Engineer: What is the target, and what does the binder face on it?

Analyst: The target is GTP cyclohydrolase 1, the enzyme that starts pterin synthesis from GTP; the sequence may cover one domain of it. The site is a greasy groove between helices and strands, edged by loops that carry charge. The binder is a 69-residue minibinder with three helices. Its structures and binding effects are computed, not measured, and could be wrong.

Engineer: These are the starting sequences.

Target: MDTKKIEAAVAQIIEAVGEDGSREGLQETPQRIAKMYQEIFAGLGETAEEHLAKSFEIIDNNMVVEKDIFFHSMCEHHFLPFYGKVHIAYVPNGRVAGLSKLARTVEVYAKKPQIQERLTVEIAEALMDYLGAQGALVWVEAEHMCMNMRGVRKPGTATVTTAARGVLATDKDLKNEAYKLMGH

Starting binder, the first template: GGDDEELRKYRRWLRRYLEELLRKFKREGADEYYKEMVRRAQRMLEKFDSPVMTDMIMLQALIIQAAAQ

This is the structural model for those sequences.
């Protein structure tokens, strides 16, 4: 990531909007934003493969649900943030991920320019591809700072997206059980 | 710590900055969409207190101003 180029671009934005870049609160804004970009875009070019490879053998393939995984991401349309919660359900195939690794998976795909539907799909597919799950169901609820996306007009309104794979896509009773365990 | 105090000072400045931006938009008759975007930034600042989220809110304020032109 070219942080100097980002700093220069932010300084130009400050001038272009008619602000004074020498104001005390704005003097370091280019450097602050460039440093922030390194963190919030740390998932560019990454996958969850290494995180989900850290798994444990199990005998019973009972469904696993992890709820309330907080995330923040950047909407690629306007470069404005969206944030909220991810719920993950999966049916193991002999292996389970450590609890911290599901949150790390969410971070990998959230830490890049995104749209909520793609974020949701990428998490579900990572569980299938890298953990070898028999099925996955991912539920994302987020508030978007860009009001024109998905027709959101009211403050505090959340947008919900889901993605289902494998047995959680084909078995309606199993999918409904997953939703109940997520608290829906 | 000193980093915590510096962050609190910057966050107080940013809070005032957003208040002034909203007042400017009201005086200029800006579209309700942009005023609501500023109000959302204000709520986000009160909801989140990490350095990263604070800097995202500052970036959001710049983008809102650019879009409102």
């Amino acid at each position: 990531m070219d942080t100097k180029k980002i700093e220069a671009a932010v300084a130009q934005i400050i001038e272009a909007v008619g602000e004074d870049g020498s104001r005390e609160g704005l003097q370091e804004t280019p450097q602050r934003i460039a440093k922030m970009y390194q963190e919030i875009f740390a998932g560019l070019g990454e996958t969850a493969e290494e995180h989900l490879a850290k798994s444990f053998e199990i005998i019973d393939n009972n469904m696993v649900v992890e709820k309330d995984i907080f995330f923040h991401s950047m909407c690629e349309h306007h470069f404005l943030p969206f944030y909220g919660k991810v719920h993950i359900a999966y049916v193991p195939n002999g292996r389970v991920a450590g609890l911290s690794k599901l949150a790390r998976t969410v971070e990998v795909y959230a830490k890049k320019p995104q749209i909520q539907e793609r974020l949701t799909v990428e998490i579900a597919e990572a569980l299938m591809d890298y953990l070898g799950a028999q099925g996955a169901l991912v539920w994302v609820e987020a508030e978007h700072m860009c009001m024109n996306m998905r027709g959101v007009r009211k403050p505090g309104t959340a947008t919900v997206t889901t993605a289902a794979r494998g047995v959680l896509a084909t078995d309606k009773d199993l999918k409904n059980e997953a939703y109940k365990l997520m608290g829906h | 710590g000193g980093d915590d105090e510096e962050l609190r000072k910057y966050r107080r400045w940013l809070r005032r900055y957003l208040e002034e931006l909203l007042r400017k938009f009201k005086r200029e008759g800006a579209d309700e969409y942009y005023k609501e975007m500023v109000r959302r930034a204000q709520r986000m600042l009160e909801k989140f207190d990490s350095p990263v989220m604070t800097d995202m809110i500052m970036l959001q304020a710049l983008i809102i101003q650019a879009a409102a032109q």

Engineer: Every replacement is in the binder, then. The first variant is M56I. What does M56 do?

Analyst: M56, on helix 3, sits against the target's M36, I40 and P81. With isoleucine there, computed binding goes down sharply, and the template stays. The model finds no reliable placement for the variant, so there are no new contacts to read. Isoleucine is shorter than methionine, which may leave this greasy pocket less well filled.

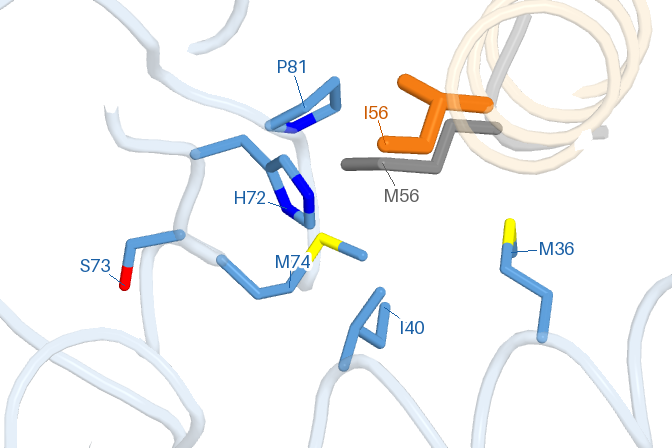
Close-up of M56I, with the old side chain gray, the new one orange and the target's M36, I40, H72, S73, M74 and P81 blue. The close-ups each come from a single predicted structure, whose polar contacts are dashed; the description keeps to bonds found in a majority of the models.

Engineer: Next, three together: Y10L, L62Q and I63S.

Analyst: Y10, on helix 1, lies on the target's R32. On helix 3, L62 meets the target's I14 and I63 meets its L80. The trio is expected to hurt binding badly, so the template is unchanged. Again the variant has no dependable pose. Two of the replacements put polar groups where the target is greasy, a likely cost, but the three effects can't be separated.

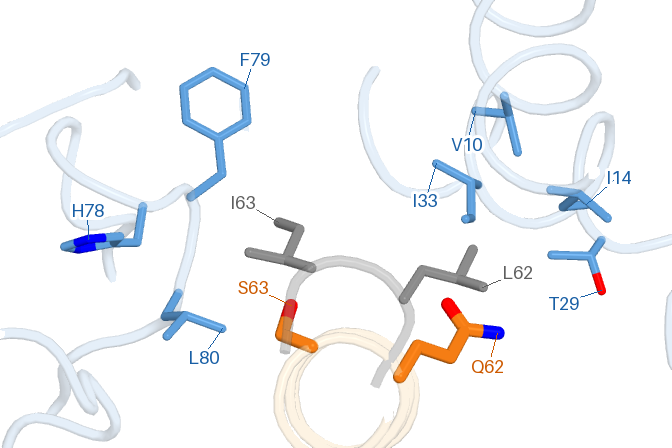
Close-up of L62Q and I63S beside the target's V10, I14, T29, I33, H78, F79 and L80.

Engineer: What about a gentler change at that position, L62I alone?

Analyst: The template's L62 rests on the target's I14. The replacement is expected to hurt, though less severely, and it is not kept. I62 still touches I14, so the contacts don't explain the loss. The two side chains are equally greasy and differ in branching, so shape may matter here.

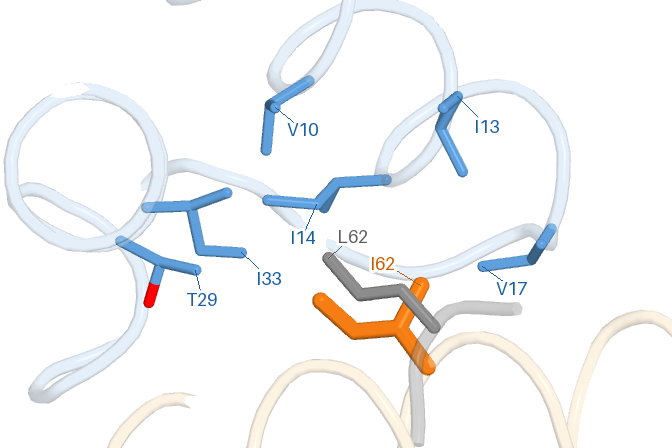
Close-up of L62I near the target's V10, I13, I14, V17, T29 and I33.

Engineer: Now E36I, F48V and L62V in one variant.

Analyst: E36, on helix 2, sits by the target's P155. F48, in the loop before helix 3, covers the target's F70 and Y83, and L62 contacts its I14. Computed binding goes down by a wide margin, and the template holds. No trustworthy pose emerges. Valine is smaller than either residue it replaces, so lost filling is a plausible cause, with the share of each replacement unknown.

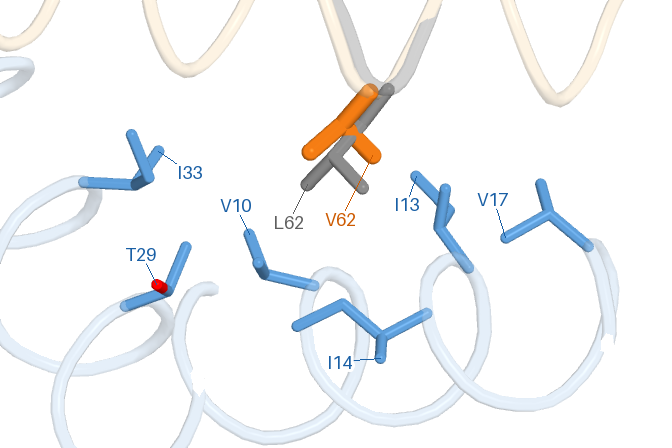
Close-up of L62V and the target's V10, I13, I14, V17, T29 and I33.

Engineer: And Y10E, E36W and L59F?

Analyst: Y10 touches the target's R32, E36 its P155, and L59, on helix 3, its I33 and Y37. Together these replacements are expected to hurt binding greatly; none is carried forward. The pose is too uncertain to interpret. Phenylalanine and tryptophan are both bulkier than what they replace and may crowd the site, but nothing here isolates them.

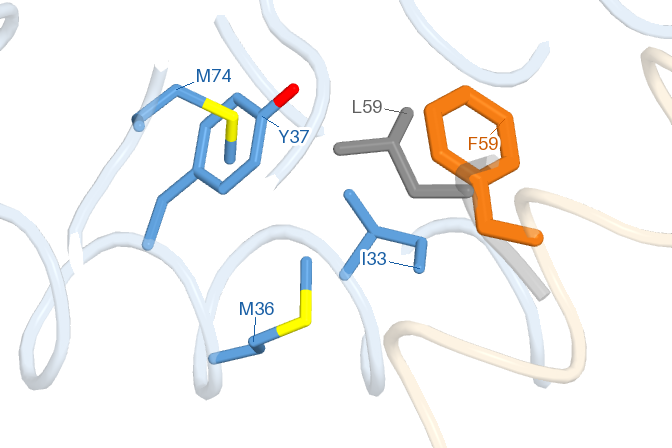
Close-up of L59F facing the target's I33, M36, Y37 and M74.

Engineer: Take Y10E by itself. Glutamate opposite an arginine sounds sensible.

Analyst: The old tyrosine lies against that arginine, the target's R32. Even so, computed binding goes down with glutamate, and the template keeps Y10. E10 does form the salt bridge with R32 while still touching it. A possible reason is that the added charge pair doesn't repay the loss of a large aromatic surface.

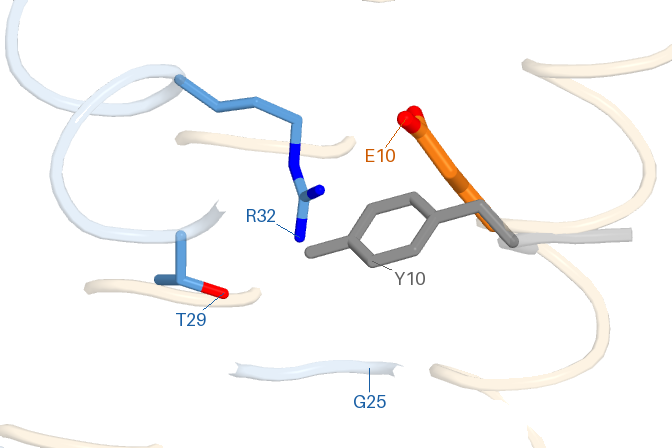
Close-up of Y10E by the target's G25, T29 and R32.

Engineer: Then Y10H, which keeps a ring?

Analyst: It starts from the same contact between Y10 and the target's R32. Computed binding stays about level, so the template remains as it was. H10 rests on R32 and hydrogen-bonds to it. Elsewhere, the binder's E20 gains a salt bridge with the target's R23, and Q60 reaches its P81. Histidine, also aromatic, seems able to stand in for tyrosine here.

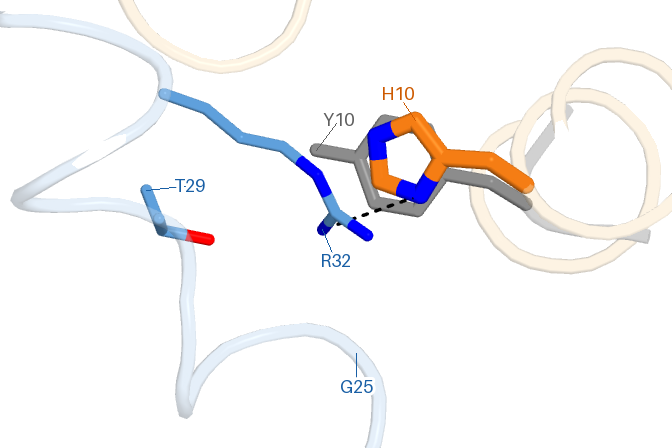
Close-up of Y10H with the target's G25, T29 and R32.

Engineer: Further along helix 1, Y17R. What is at stake?

Analyst: Y17 hydrogen-bonds to the target's E19 and lies against both E19 and R23. With arginine, computed binding goes down steeply, and the replacement is dropped. There is no firm pose to examine. Arginine could pair with E19, but it would also bring like charge towards R23, which may be part of the problem.

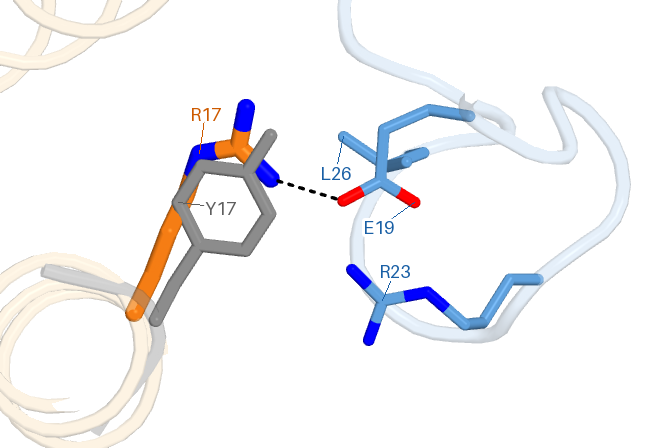
Close-up of Y17R around the target's E19, R23 and L26.

Engineer: Back to helix 3: L59M, alone.

Analyst: L59 touches the target's I33 and Y37. Here computed binding goes up by a large margin, and M59 enters the template. M59 keeps I33 but loses Y37. The E20 salt bridge with R23 and the Q60 contact with P81 appear, while E36 leaves P155. Those two gains also came with Y10H, which changed nothing, so the contacts don't explain the size of this effect. Methionine's longer, more flexible chain may suit the pocket.

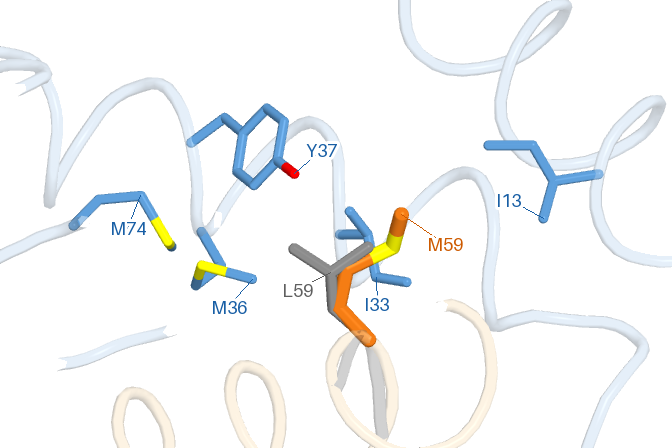
Close-up of L59M and the target's I13, I33, M36, Y37 and M74.

Engineer: On that new template, Y17L, M44R and F48D.

Analyst: Y17 still has its hydrogen bond to the target's E19 and its contact with R23. M44, on helix 2, touches the target's P81, Y83 and M145, and F48 covers F70 and Y83. This variant is expected to hurt binding severely, and the template stands. Its pose can't be relied on. Placing charge at two greasy contacts is a likely handicap, although Y17L may contribute too.

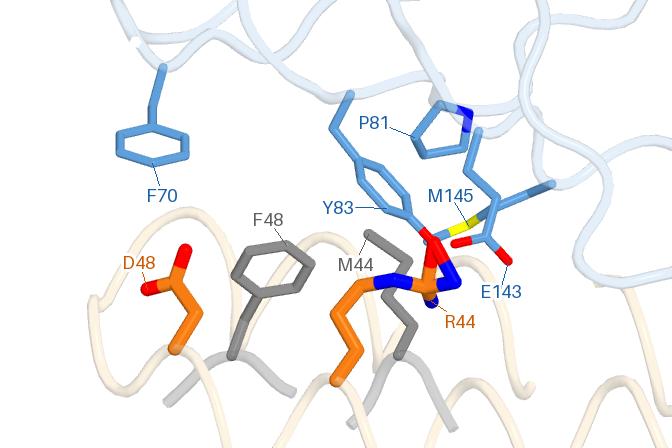
Close-up of M44R and F48D near the target's F70, P81, Y83, E143 and M145.

Engineer: Is F48I on its own milder?

Analyst: F48 spans the target's F70 and Y83. Computed binding goes down with isoleucine, plainly but not drastically, so F48 stays. I48 reaches only Y83. The binder also loses the E20 salt bridge with R23, M44's contact with P81 and K47's with Y83. The smaller, non-aromatic side chain probably covers less of the target's two rings.

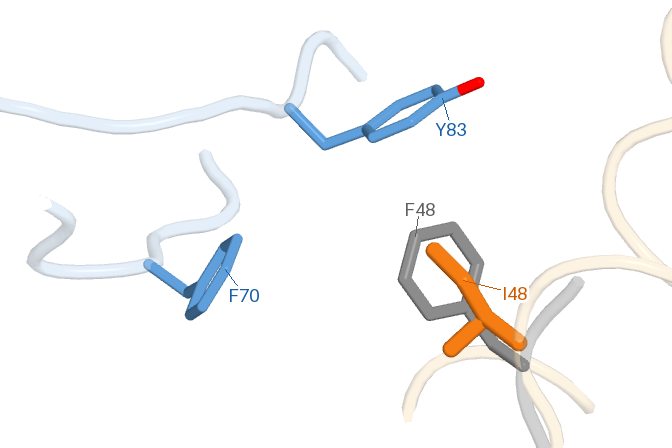
Close-up of F48I at the target's F70 and Y83.

Engineer: Next comes E20H with F48N and V52I.

Analyst: E20 holds its salt bridge with the target's R23, F48 covers F70 and Y83, and V52, on helix 3, touches E39. Computed binding goes down heavily, and nothing is carried over. H20 finds no lasting partner, and N48 only grazes the target's H72. I52 gains M36 and I40, yet that doesn't rescue the variant. Losing a charge pair and an aromatic contact together is the likelier trouble.

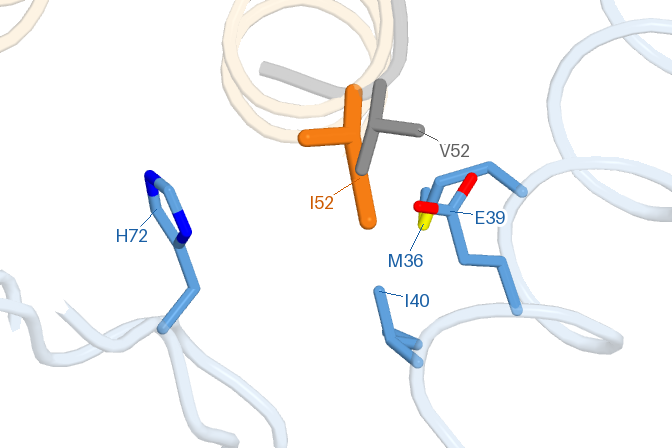
Close-up of V52I with the target's M36, E39, I40 and H72.

Engineer: Would a greasy residue suit helix 3 better at Q60L?

Analyst: Q60 touches the target's L80, P81 and M145. The replacement is expected to hurt, and the template keeps Q60. L60 holds only M145. K47 gains a salt bridge with the target's E143, but I63 loses F79 and E36 loses M147. Leucine is greasier yet shorter than glutamine, which may be why it touches less.

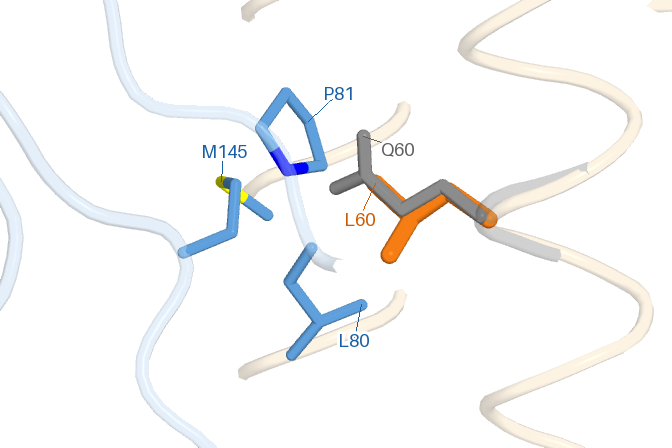
Close-up of Q60L beside the target's L80, P81 and M145.

Engineer: Then R40Q, L62I and Q69N together.

Analyst: R40, on helix 2, hydrogen-bonds to the backbone of the target's H144 and sits on M145 and M147. L62 touches I14, and Q69, near the end of the chain, hydrogen-bonds to the backbone of A16 and V17. Computed binding goes down, and the template is untouched. Q40 keeps M145 and bonds to N148 instead, I62 adds I13, and the shorter N69 has only faint contact. L62I was also unfavorable alone, so the other two can't be judged separately.

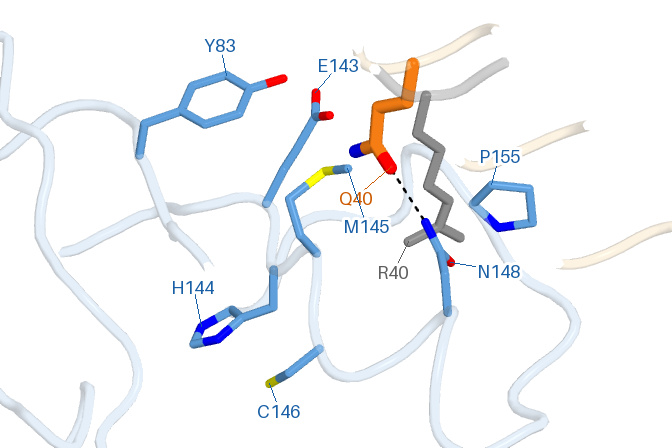
Close-up of R40Q among the target's Y83, E143, H144, M145, C146, N148 and P155.

Engineer: What happens with K9N, Y33K and M44R?

Analyst: K9, on helix 1, has a faint contact with the target's E24. Y33, on helix 2, sits on M147, and M44 on P81, Y83 and M145. The set is expected to hurt binding strongly, and the template survives intact. R44 gains a salt bridge with the target's E143 and a hydrogen bond to Y83, but N9 touches nothing steadily, K33 only brushes N148, and R40 loses its bond to H144. New polar contacts evidently don't guarantee a better prediction.

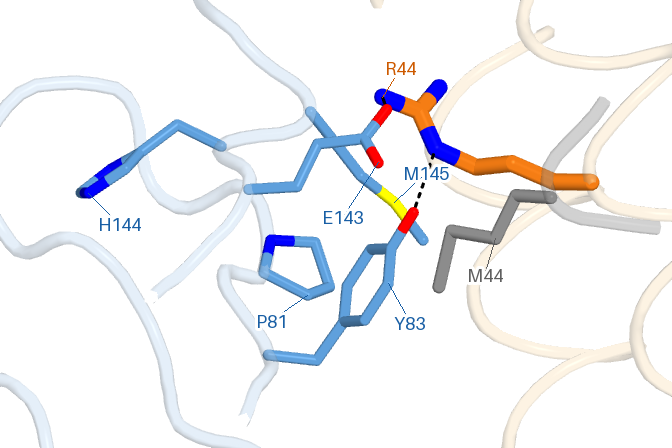
Close-up of M44R with the target's P81, Y83, E143, H144 and M145.

Engineer: And K9Y, Y17K and Q60M?

Analyst: K9 lies near the target's E24, Y17 bonds to E19 and covers R23, and Q60 touches L80, P81 and M145. Computed binding goes down sharply, so all three are discarded. Y9 gains a hydrogen bond to E24, K17 pairs with E19 but loses R23, and M60 keeps every contact of Q60. The contacts give no full explanation; swapping the aromatic Y17 for lysine is one suspect.

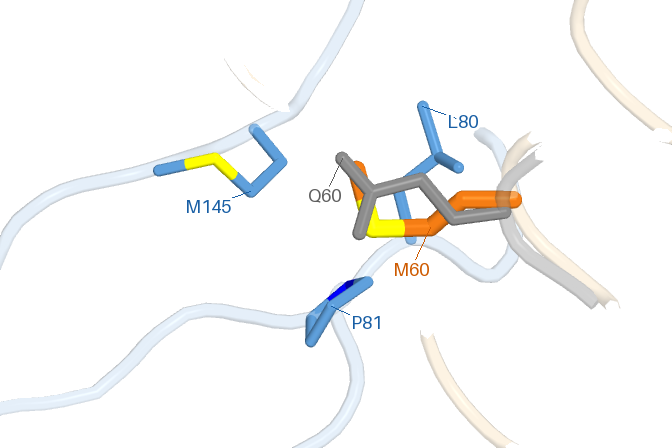
Close-up of Q60M and the target's L80, P81 and M145.

Engineer: Now F48I again, with D55R and A66I.

Analyst: F48 covers the target's F70 and Y83. On helix 3, D55 contacts R32 and M36, while A66 barely reaches V17. Computed binding goes down a long way, and the template is kept. I48 loses F70 again, and I66 settles on V17. R55 still touches R32 and M36 but now has the target's K35 close by. Positive charge facing positive charge probably hurts, on top of the cost seen for F48I alone.

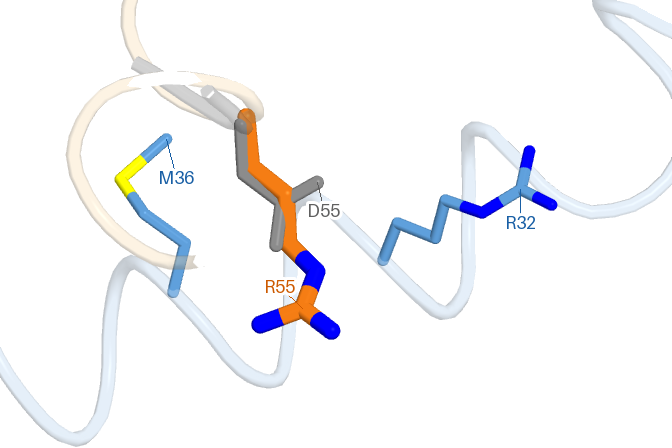
Close-up of D55R against the target's R32 and M36.

Engineer: Next, M59H, Q60A and I64V.

Analyst: The template's M59 touches the target's I33, Q60 touches L80, P81 and M145, and I64 has no steady contact. Computed binding goes up clearly, and all three replacements join the template. H59 now meets I33, M36, Y37, M74 and F79, with a hydrogen bond to Y37. A60 keeps only M145, and V64 grazes L80. Histidine's mix of ring and polarity may suit this pocket, though the credit can't be divided among the three.

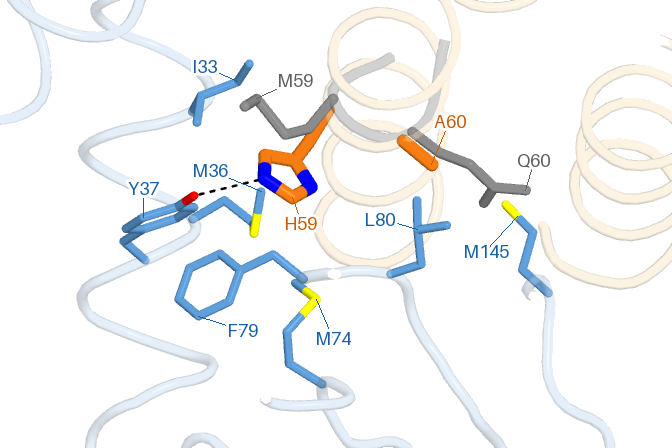
Close-up of M59H and Q60A with the target's I33, M36, Y37, M74, F79, L80 and M145.

Engineer: So which design is best overall?

Analyst: That last variant, predicted to bind far better than the starting design. It differs from the start by L59H, Q60A and I64V.

Final binder: GGDDEELRKYRRWLRRYLEELLRKFKREGADEYYKEMVRRAQRMLEKFDSPVMTDMIMHAALIVQAAAQ

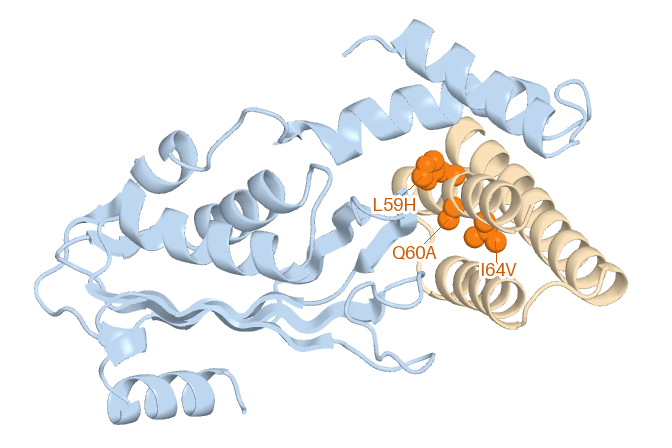
The whole final complex, with the target pale blue, the binder pale orange and the side chains that differ from the start as orange spheres.

Engineer: What does this target want from a binder?

Analyst: The predictions favor a greasy, well-fitted helix 3. Position 59 is the most responsive: methionine beats leucine there, and histidine appears in the best design, though alongside other replacements. Keep M56 and L62, since even close relatives such as isoleucine are predicted to cost binding.

An aromatic residue is favored at positions 10, 17 and 48. Tyrosine and histidine look equivalent at 10, tyrosine is the safest choice at 17, and phenylalanine covers the target's F70 and Y83 from 48.

Around the rim, R40 and Q69 reach the target's backbone, and D55 sits near positive charge, so those side chains look worth keeping; their replacements were only tried in groups. The same doubt covers M44, where arginine appears only in poor combinations. At 60, leucine alone is unfavorable, while alanine is tolerated in the best design.

Avoid trading a snug greasy or aromatic contact for a charge just because a salt bridge becomes possible: Y10E makes one and is still predicted to bind less well.